# Nanobody changes at a SURP motif domain interface

The target is a SURP motif domain-containing protein from Bilateria.

Target sequence: MPSIDVIQTPIEDGKLTTEEVPTTKPSIGIIYPPPEVRNIVDKTASFVARNGPEFENRIRQNEVNNPKFNFLQPTDAYHGYYQHKVEEFKQGRGTL

Starting nanobody, numbered sequentially along the chain: EVQLVESGGGLVQAGGSLRLSCVASGISSDLLFMAWYRQPPGNERDWVATILGSLPFYADSVKGRFTVSRDNAKNTLYLQMNSLEPEDTATYYCWDILRNIWGQGTLVTVSS

The predicted pose of the binder on its target:
Amino acid sequence: MPSIDVIQTPIEDGKLTTEEVPTTKPSIGIIYPPPEVRNIVDKTASFVARNGPEFENRIRQNEVNNPKFNFLQPTDAYHGYYQHKVEEFKQGRGTL
Amino acid sequence: EVQLVESGGGLVQAGGSLRLSCVASGISSDLLFMAWYRQPPGNERDWVATILGSLPFYADSVKGRFTVSRDNAKNTLYLQMNSLEPEDTATYYCWDILRNIWGQGTLVTVSS
């Protein structure tokens, strides 16, 4: 049974386009993660975008056995989404 | 409801040490992505350290002097501060990045 983190309060900043983006994304092959995975991916992507690829490599290697960071591996289904978010944050267009 | 409470601040002479604690309540999680920030008097909040999984990252100004660590059994994030300088005077905040929750801060004053 997928028990999703229970949100005690509504999302406050920027109320809510946090569901899926409907068909406005033309990116072929990007698989959108569920919200709880998306939160981790987005925050990690923001950190990597600000600090550079050497930080990404350190996290990937150090957390290789931590499933919460599987998206850092090129073989993970959410890796494409992660890379897209890193690029968005580098361009100043990402939202958290 | 999740809350973060910092403690351990106080007055210390330059060269001294303090250990800050950030206790999380209402969480059964692993404090996976946490940070320390500080706000010097009259200035903006500055990044101090981040712990992501088991990997720590530090601002250049504190490398070698400060150490971040976590005790998940106690739901506590620590900041060990050694070789303190007057420029380290600030209110120190912990931040749960994934939940976007900040503590209320603990004041550290380093006198010369």

All structures and binding effects here come from computation, not experiment.

## Near target Glu63 and Lys43

Valine in place of the binder's Gly53, in CDR2, is predicted to diminish binding. Glycine only grazes target Glu63 and Phe69. Valine rests against both, but binder Leu32 loses its own contact with Phe69, so a side chain here may crowd its neighbours.

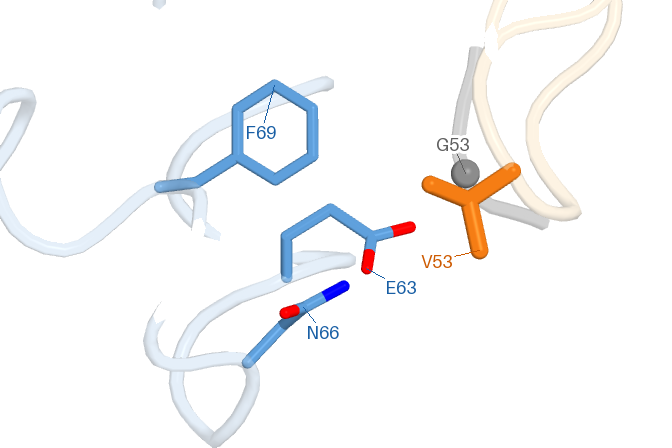
Valine in place of Gly53 near target Glu63, Asn66 and Phe69, with the old residue gray, the new one orange and the target blue. Throughout, dashed lines are the polar contacts of just the one model drawn; only those that persist from model to model count as bonds in the text.

With histidine in place of Ile97, in CDR3, predicted binding is improved. The backbone hydrogen bond to target Lys43 survives, while isoleucine's packing against that lysine disappears. Binder Asn100 gains a hydrogen bond to Lys43, so the benefit may be indirect. This mutant becomes the working design.

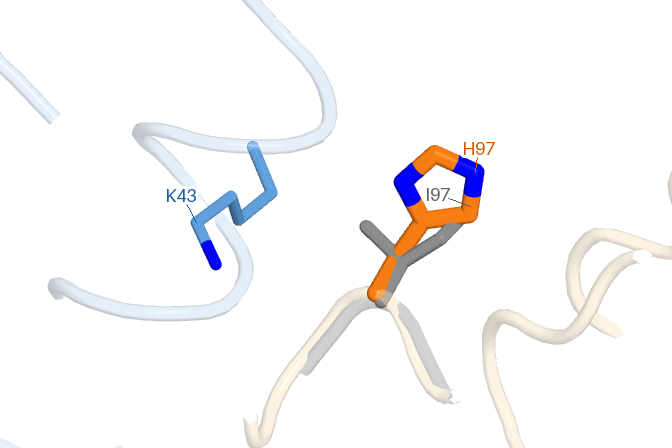
Histidine in place of Ile97, beside target Lys43.

## Along target Arg58 and Asn62

Valine in place of the binder's Leu55, in CDR2, is predicted to boost binding. The shorter side chain keeps target Arg58 and Asn62 but no longer reaches Ile59, and binder Ser54 loses a hydrogen bond to Asn62. In exchange, binder Pro56 makes a backbone hydrogen bond to Arg58 and binder Thr50 meets target Phe47. The loop seems to settle better around a smaller residue, and the change is kept.

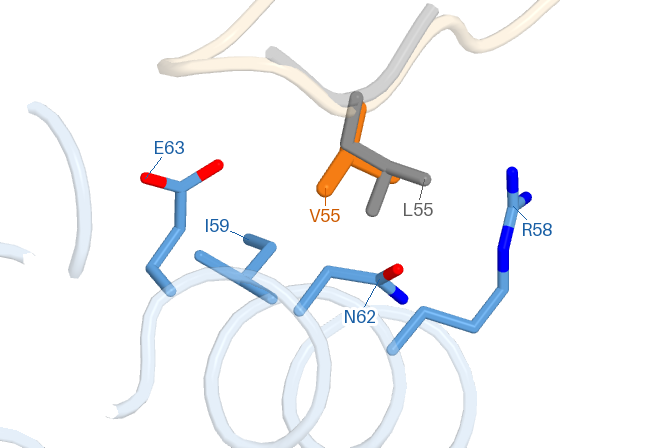
Valine in place of Leu55, with target Arg58, Ile59, Asn62 and Glu63.

Tyrosine in place of the new Val55 scores below the working design. The ring touches the same Arg58 and Asn62, but binder Pro56 and Phe57 both lose hold of Arg58, and binder Leu52 parts from target Phe47. The bulk probably holds the loop away from the target, so valine stays.

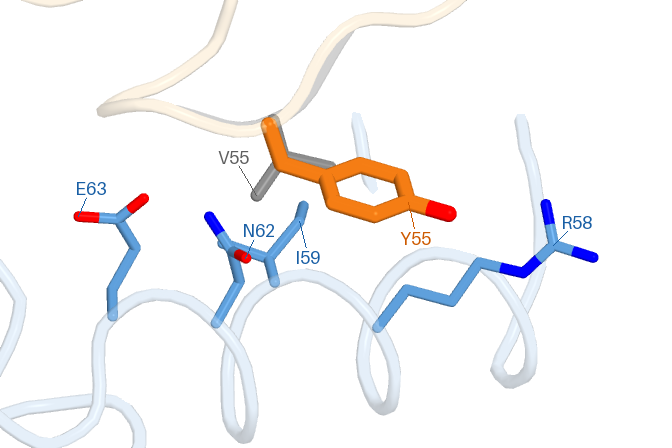
Tyrosine in place of Val55, with target Arg58, Ile59, Asn62 and Glu63.

## Around target Phe47 and Phe69

A mutant with tyrosine in place of both Phe33 (CDR1) and Phe57 (CDR2) is predicted to bind far worse. Tyr33 still lies against target Lys43 and Phe47 and adds a hydrogen bond to the Lys43 backbone, while binder His97 gains packing with that lysine. Tyr57 keeps target Phe47 and Phe55 but loses Arg58 and Ile59. A hydroxyl may fit poorly in this largely nonpolar patch, although neither change is tested alone. Both are dropped.

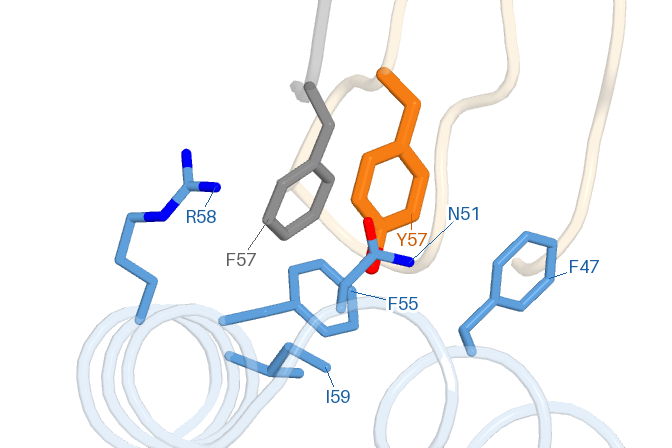
Tyrosine in place of Phe57, among target Phe47, Asn51, Phe55, Arg58 and Ile59.

Predicted affinity is higher with threonine in place of Leu32, in CDR1, and isoleucine in place of Leu52, in CDR2. Leucine at 32 touches target Ile40, Lys68 and Phe69. Threonine gives up Ile40, keeps Phe69 and hydrogen-bonds to Lys68, which plausibly suits a spot where a charged group adjoins a ring. Ile52 meets the same target Phe47, Ile59 and Phe69 as leucine, and binder Phe33 now also reaches target Thr44. The credit cannot be divided, and both changes join the working design.

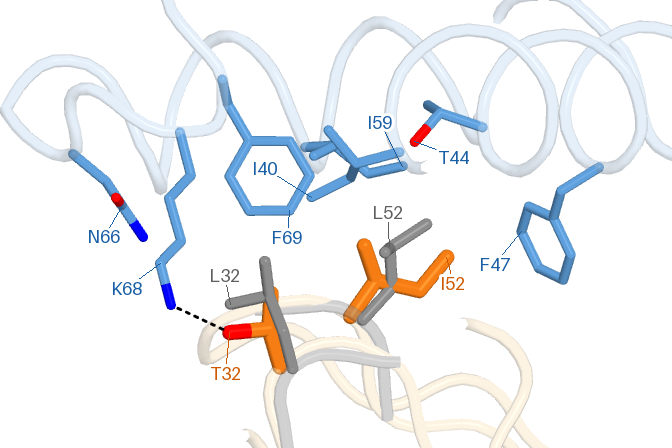
Threonine in place of Leu32 and isoleucine in place of Leu52, with target Ile40, Phe47, Ile59, Lys68 and Phe69.

Proline in place of Phe33, together with methionine in place of Leu98 in CDR3, scores far below the working design. The mutant cannot be placed reliably on the target, so its contacts are unknown. Phe33 normally covers target Lys43, Thr44 and Phe47, while Leu98 rests on Ile40 and makes a backbone hydrogen bond to Asn39. Proline removes a broad ring and constrains the backbone, making it the likelier cause, but methionine may contribute. Neither is kept.

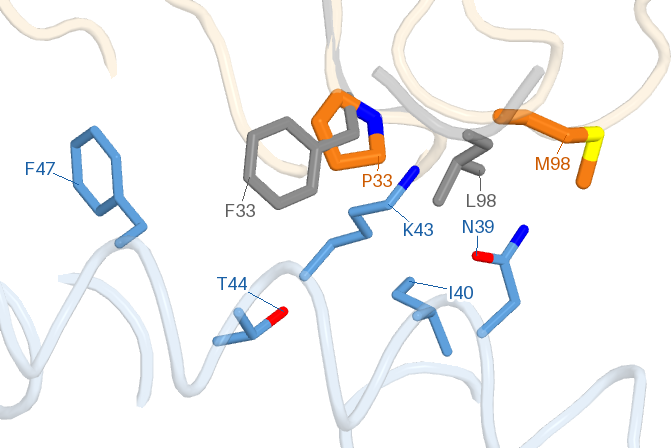
Proline in place of Phe33 and methionine in place of Leu98, overlaid on the earlier pose near target Asn39, Ile40, Lys43, Thr44 and Phe47.

With phenylalanine in place of the binder's Gly53, predicted binding is greatly reduced. The ring leans on target Glu63 without engaging Phe69, and the contacts alone do not explain so large a drop. Taken with valine, it suggests that the loop needs glycine's small size or backbone freedom. Glycine stays.

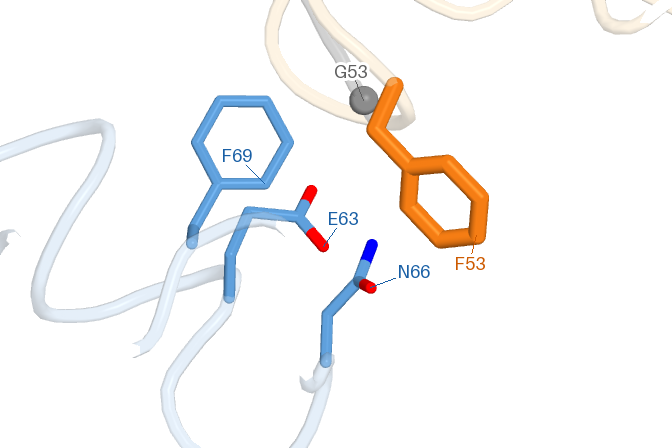
Phenylalanine in place of Gly53 near target Glu63, Asn66 and Phe69, with the old binder overlaid on the new pose.

Aspartate in place of Thr32, paired with glycine in place of Phe57, is predicted to diminish binding sharply. Asp32 keeps target Phe69, forms a salt bridge with Lys68 and hydrogen-bonds to Asn66. Gly57 retains only a faint touch on target Phe55, where the ring had four partners. The nanobody repositions: its Ile52 and Val55 move against target Phe55, and its Phe33 leaves Phe47. The missing ring probably outweighs the new polar bonds, though the changes are not separated. The pair is discarded.

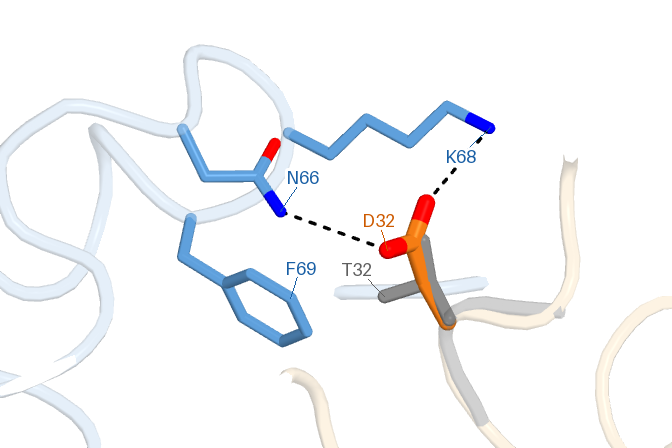
Aspartate in place of Thr32 near target Asn66, Lys68 and Phe69, with the old binder overlaid on the new pose.

## CDR1 and CDR2 from target Arg58 to Phe69

Asparagine in place of Thr32 and lysine in place of Ser54, in CDR2, leave predicted binding essentially unchanged. In an altered pose, Asn32 hydrogen-bonds to target Asn66 instead of Lys68 and lies against Lys68 and Phe69. Lys54 keeps the backbone bond to target Glu63, replaces serine's side-chain bond with a salt bridge, and adds packing and a hydrogen bond at Asn62. Charge pairs can yield little when they must compete with water, which may apply here. The working design stands.

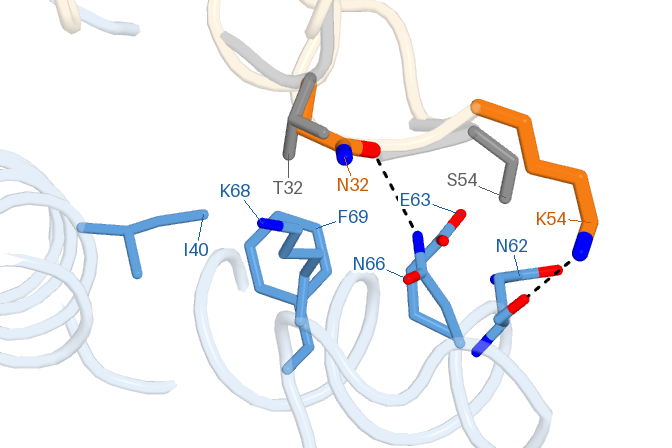
Asparagine in place of Thr32 and lysine in place of Ser54 near target Asn62, Glu63, Asn66, Lys68 and Phe69, with the old binder overlaid on the new pose.

Glutamate in place of the binder's Ile52 is predicted to bind far worse. No dependable bound arrangement emerges. Isoleucine sits among target Phe47, Ile59 and Phe69, none of which can compensate a buried charge, so the position very likely needs a hydrophobic residue. Isoleucine remains.

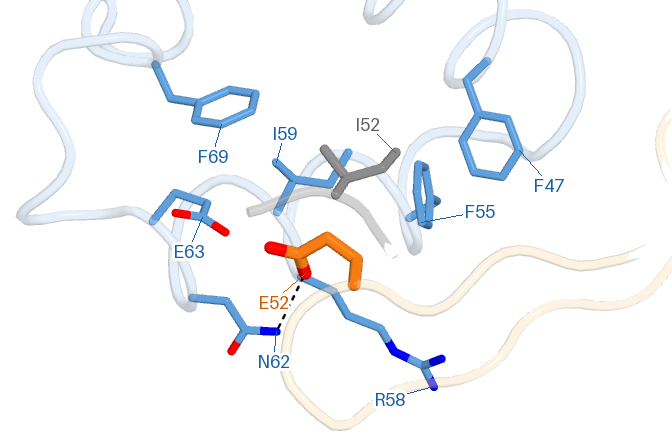
Glutamate in place of Ile52, with target Phe47, Phe55, Ile59 and Phe69.

With leucine back in place of the binder's Val55, predicted affinity is lower. Leucine regains target Ile59, and binder Ser54 recovers its hydrogen bond to Asn62, but the Pro56 backbone bond to target Arg58 is lost. Both larger residues tried here lack that bond, which supports keeping the compact valine.

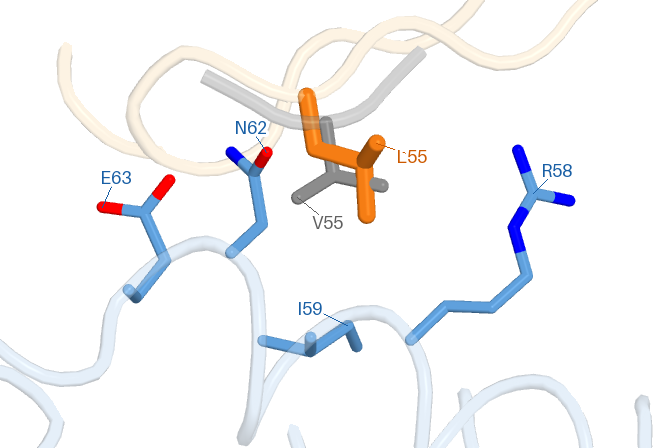
Leucine in place of Val55, with target Arg58, Ile59, Asn62 and Glu63.

Predicted binding is reduced by glutamate in place of Asp30, in CDR1, combined with lysine in place of Pro56, in CDR2. Aspartate forms a salt bridge with target Lys68, which the longer glutamate only brushes despite having the same charge. Lys56 preserves the backbone bond to target Arg58, and binder Leu98 gains contact with Lys43. Either the lost salt bridge or the loss of proline's stiffness could be responsible, and neither change is carried forward.

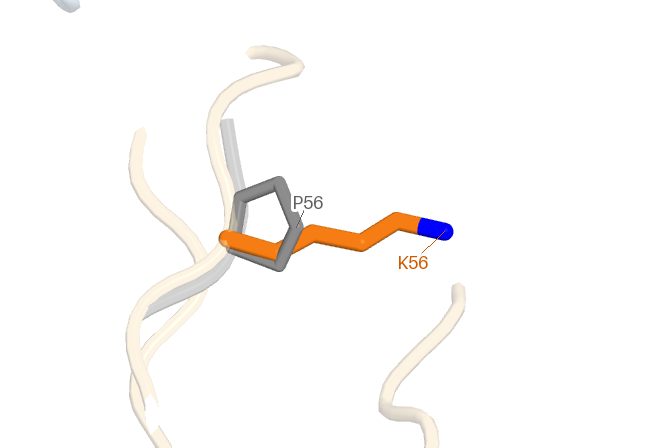
Lysine in place of Pro56, with the old binder overlaid on the new pose and no target residue near enough to draw.

## At target Phe55 and Lys43

Leucine in place of the binder's Phe57 scores about level with the working design. It keeps target Phe47 and Phe55 and adds Asn51, but loses Arg58 and Ile59. The nanobody resettles, with its Ile52 and Val55 meeting target Phe55, its Val55 reaching Ile59, and its Pro56 losing the bond to Arg58. The new packing apparently offsets the losses, so an aromatic ring seems dispensable. With no gain, phenylalanine stays.

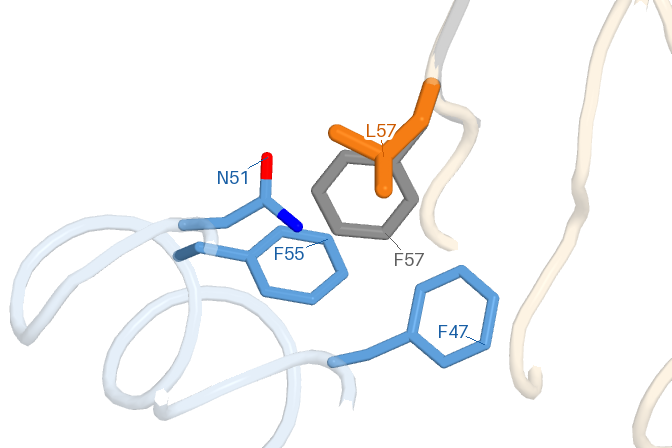
Leucine in place of Phe57 near target Phe47, Asn51 and Phe55, with the old binder overlaid on the new pose.

Serine in place of Asn100, in CDR3, leaves predicted affinity about the same. Both small polar side chains hydrogen-bond to target Lys43, so they appear interchangeable. Asparagine is retained.

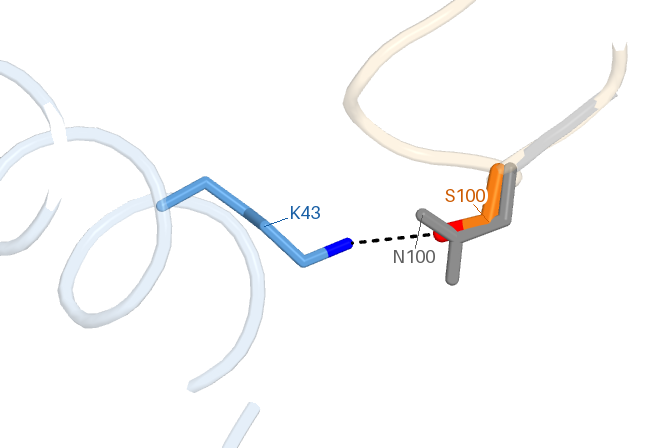
Serine in place of Asn100, beside target Lys43.

With leucine in place of Phe57 and glutamine in place of Asn100, predicted binding is again roughly unchanged. Leu57 brings the same rearrangement as it does alone. Gln100 finds no lasting target partner, and binder His97 also loses its backbone bond to target Lys43. These two bonds therefore seem to matter little, at least in this pose, which leaves the earlier benefit of His97 not fully explained. The mutant is not adopted.

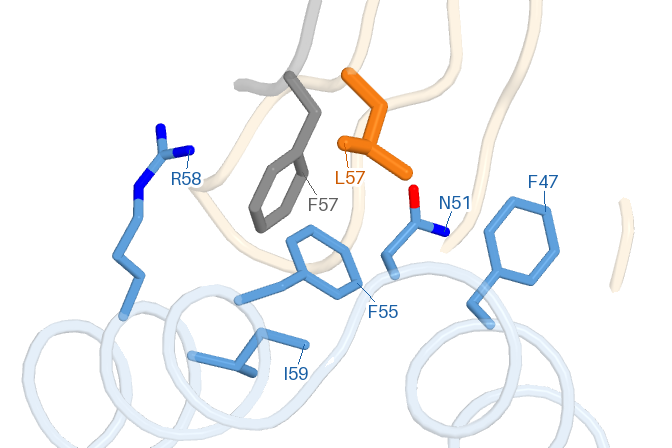
Leucine in place of Phe57, among target Phe47, Asn51, Phe55, Arg58 and Ile59.

## What the target favors

The best design overall carries threonine in place of Leu32, isoleucine in place of Leu52, valine in place of Leu55 and histidine in place of Ile97. It is predicted to bind far better than the starting nanobody, and its interface is modelled with confidence.

Final sequence: EVQLVESGGGLVQAGGSLRLSCVASGISSDLTFMAWYRQPPGNERDWVATIIGSVPFYADSVKGRFTVSRDNAKNTLYLQMNSLEPEDTATYYCWDHLRNIWGQGTLVTVSS

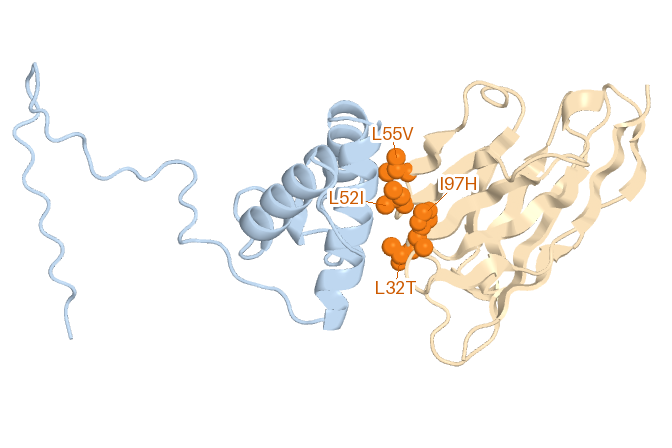
The final complex, with the target pale blue, the binder pale orange and the side chains that differ from the start as orange spheres.

The predictions favor hydrophobic cover for target Phe47, Phe55, Ile59 and Phe69, supplied mainly by binder Phe33, Ile52 and phenylalanine or leucine at 57. Beside this core, they favor glycine at binder position 53 and compact valine at 55.

At the edges, the favored design meets target Lys68 with Asp30 and a small polar residue at 32, Glu63 with Ser54, and Asn39 and Ile40 with Leu98. Near target Lys43, histidine is preferred to isoleucine at binder position 97, while position 100 tolerates several polar residues.

The predictions argue against a negative charge at binder position 52 and added bulk at 53 or 55. On the weaker evidence of paired changes, they also disfavor proline at 33, glycine at 57, tyrosines at both, and Glu30 with Lys56. New salt bridges bring no predicted gain in the mutants that make them, so preserving the fit of the hydrophobic core comes first.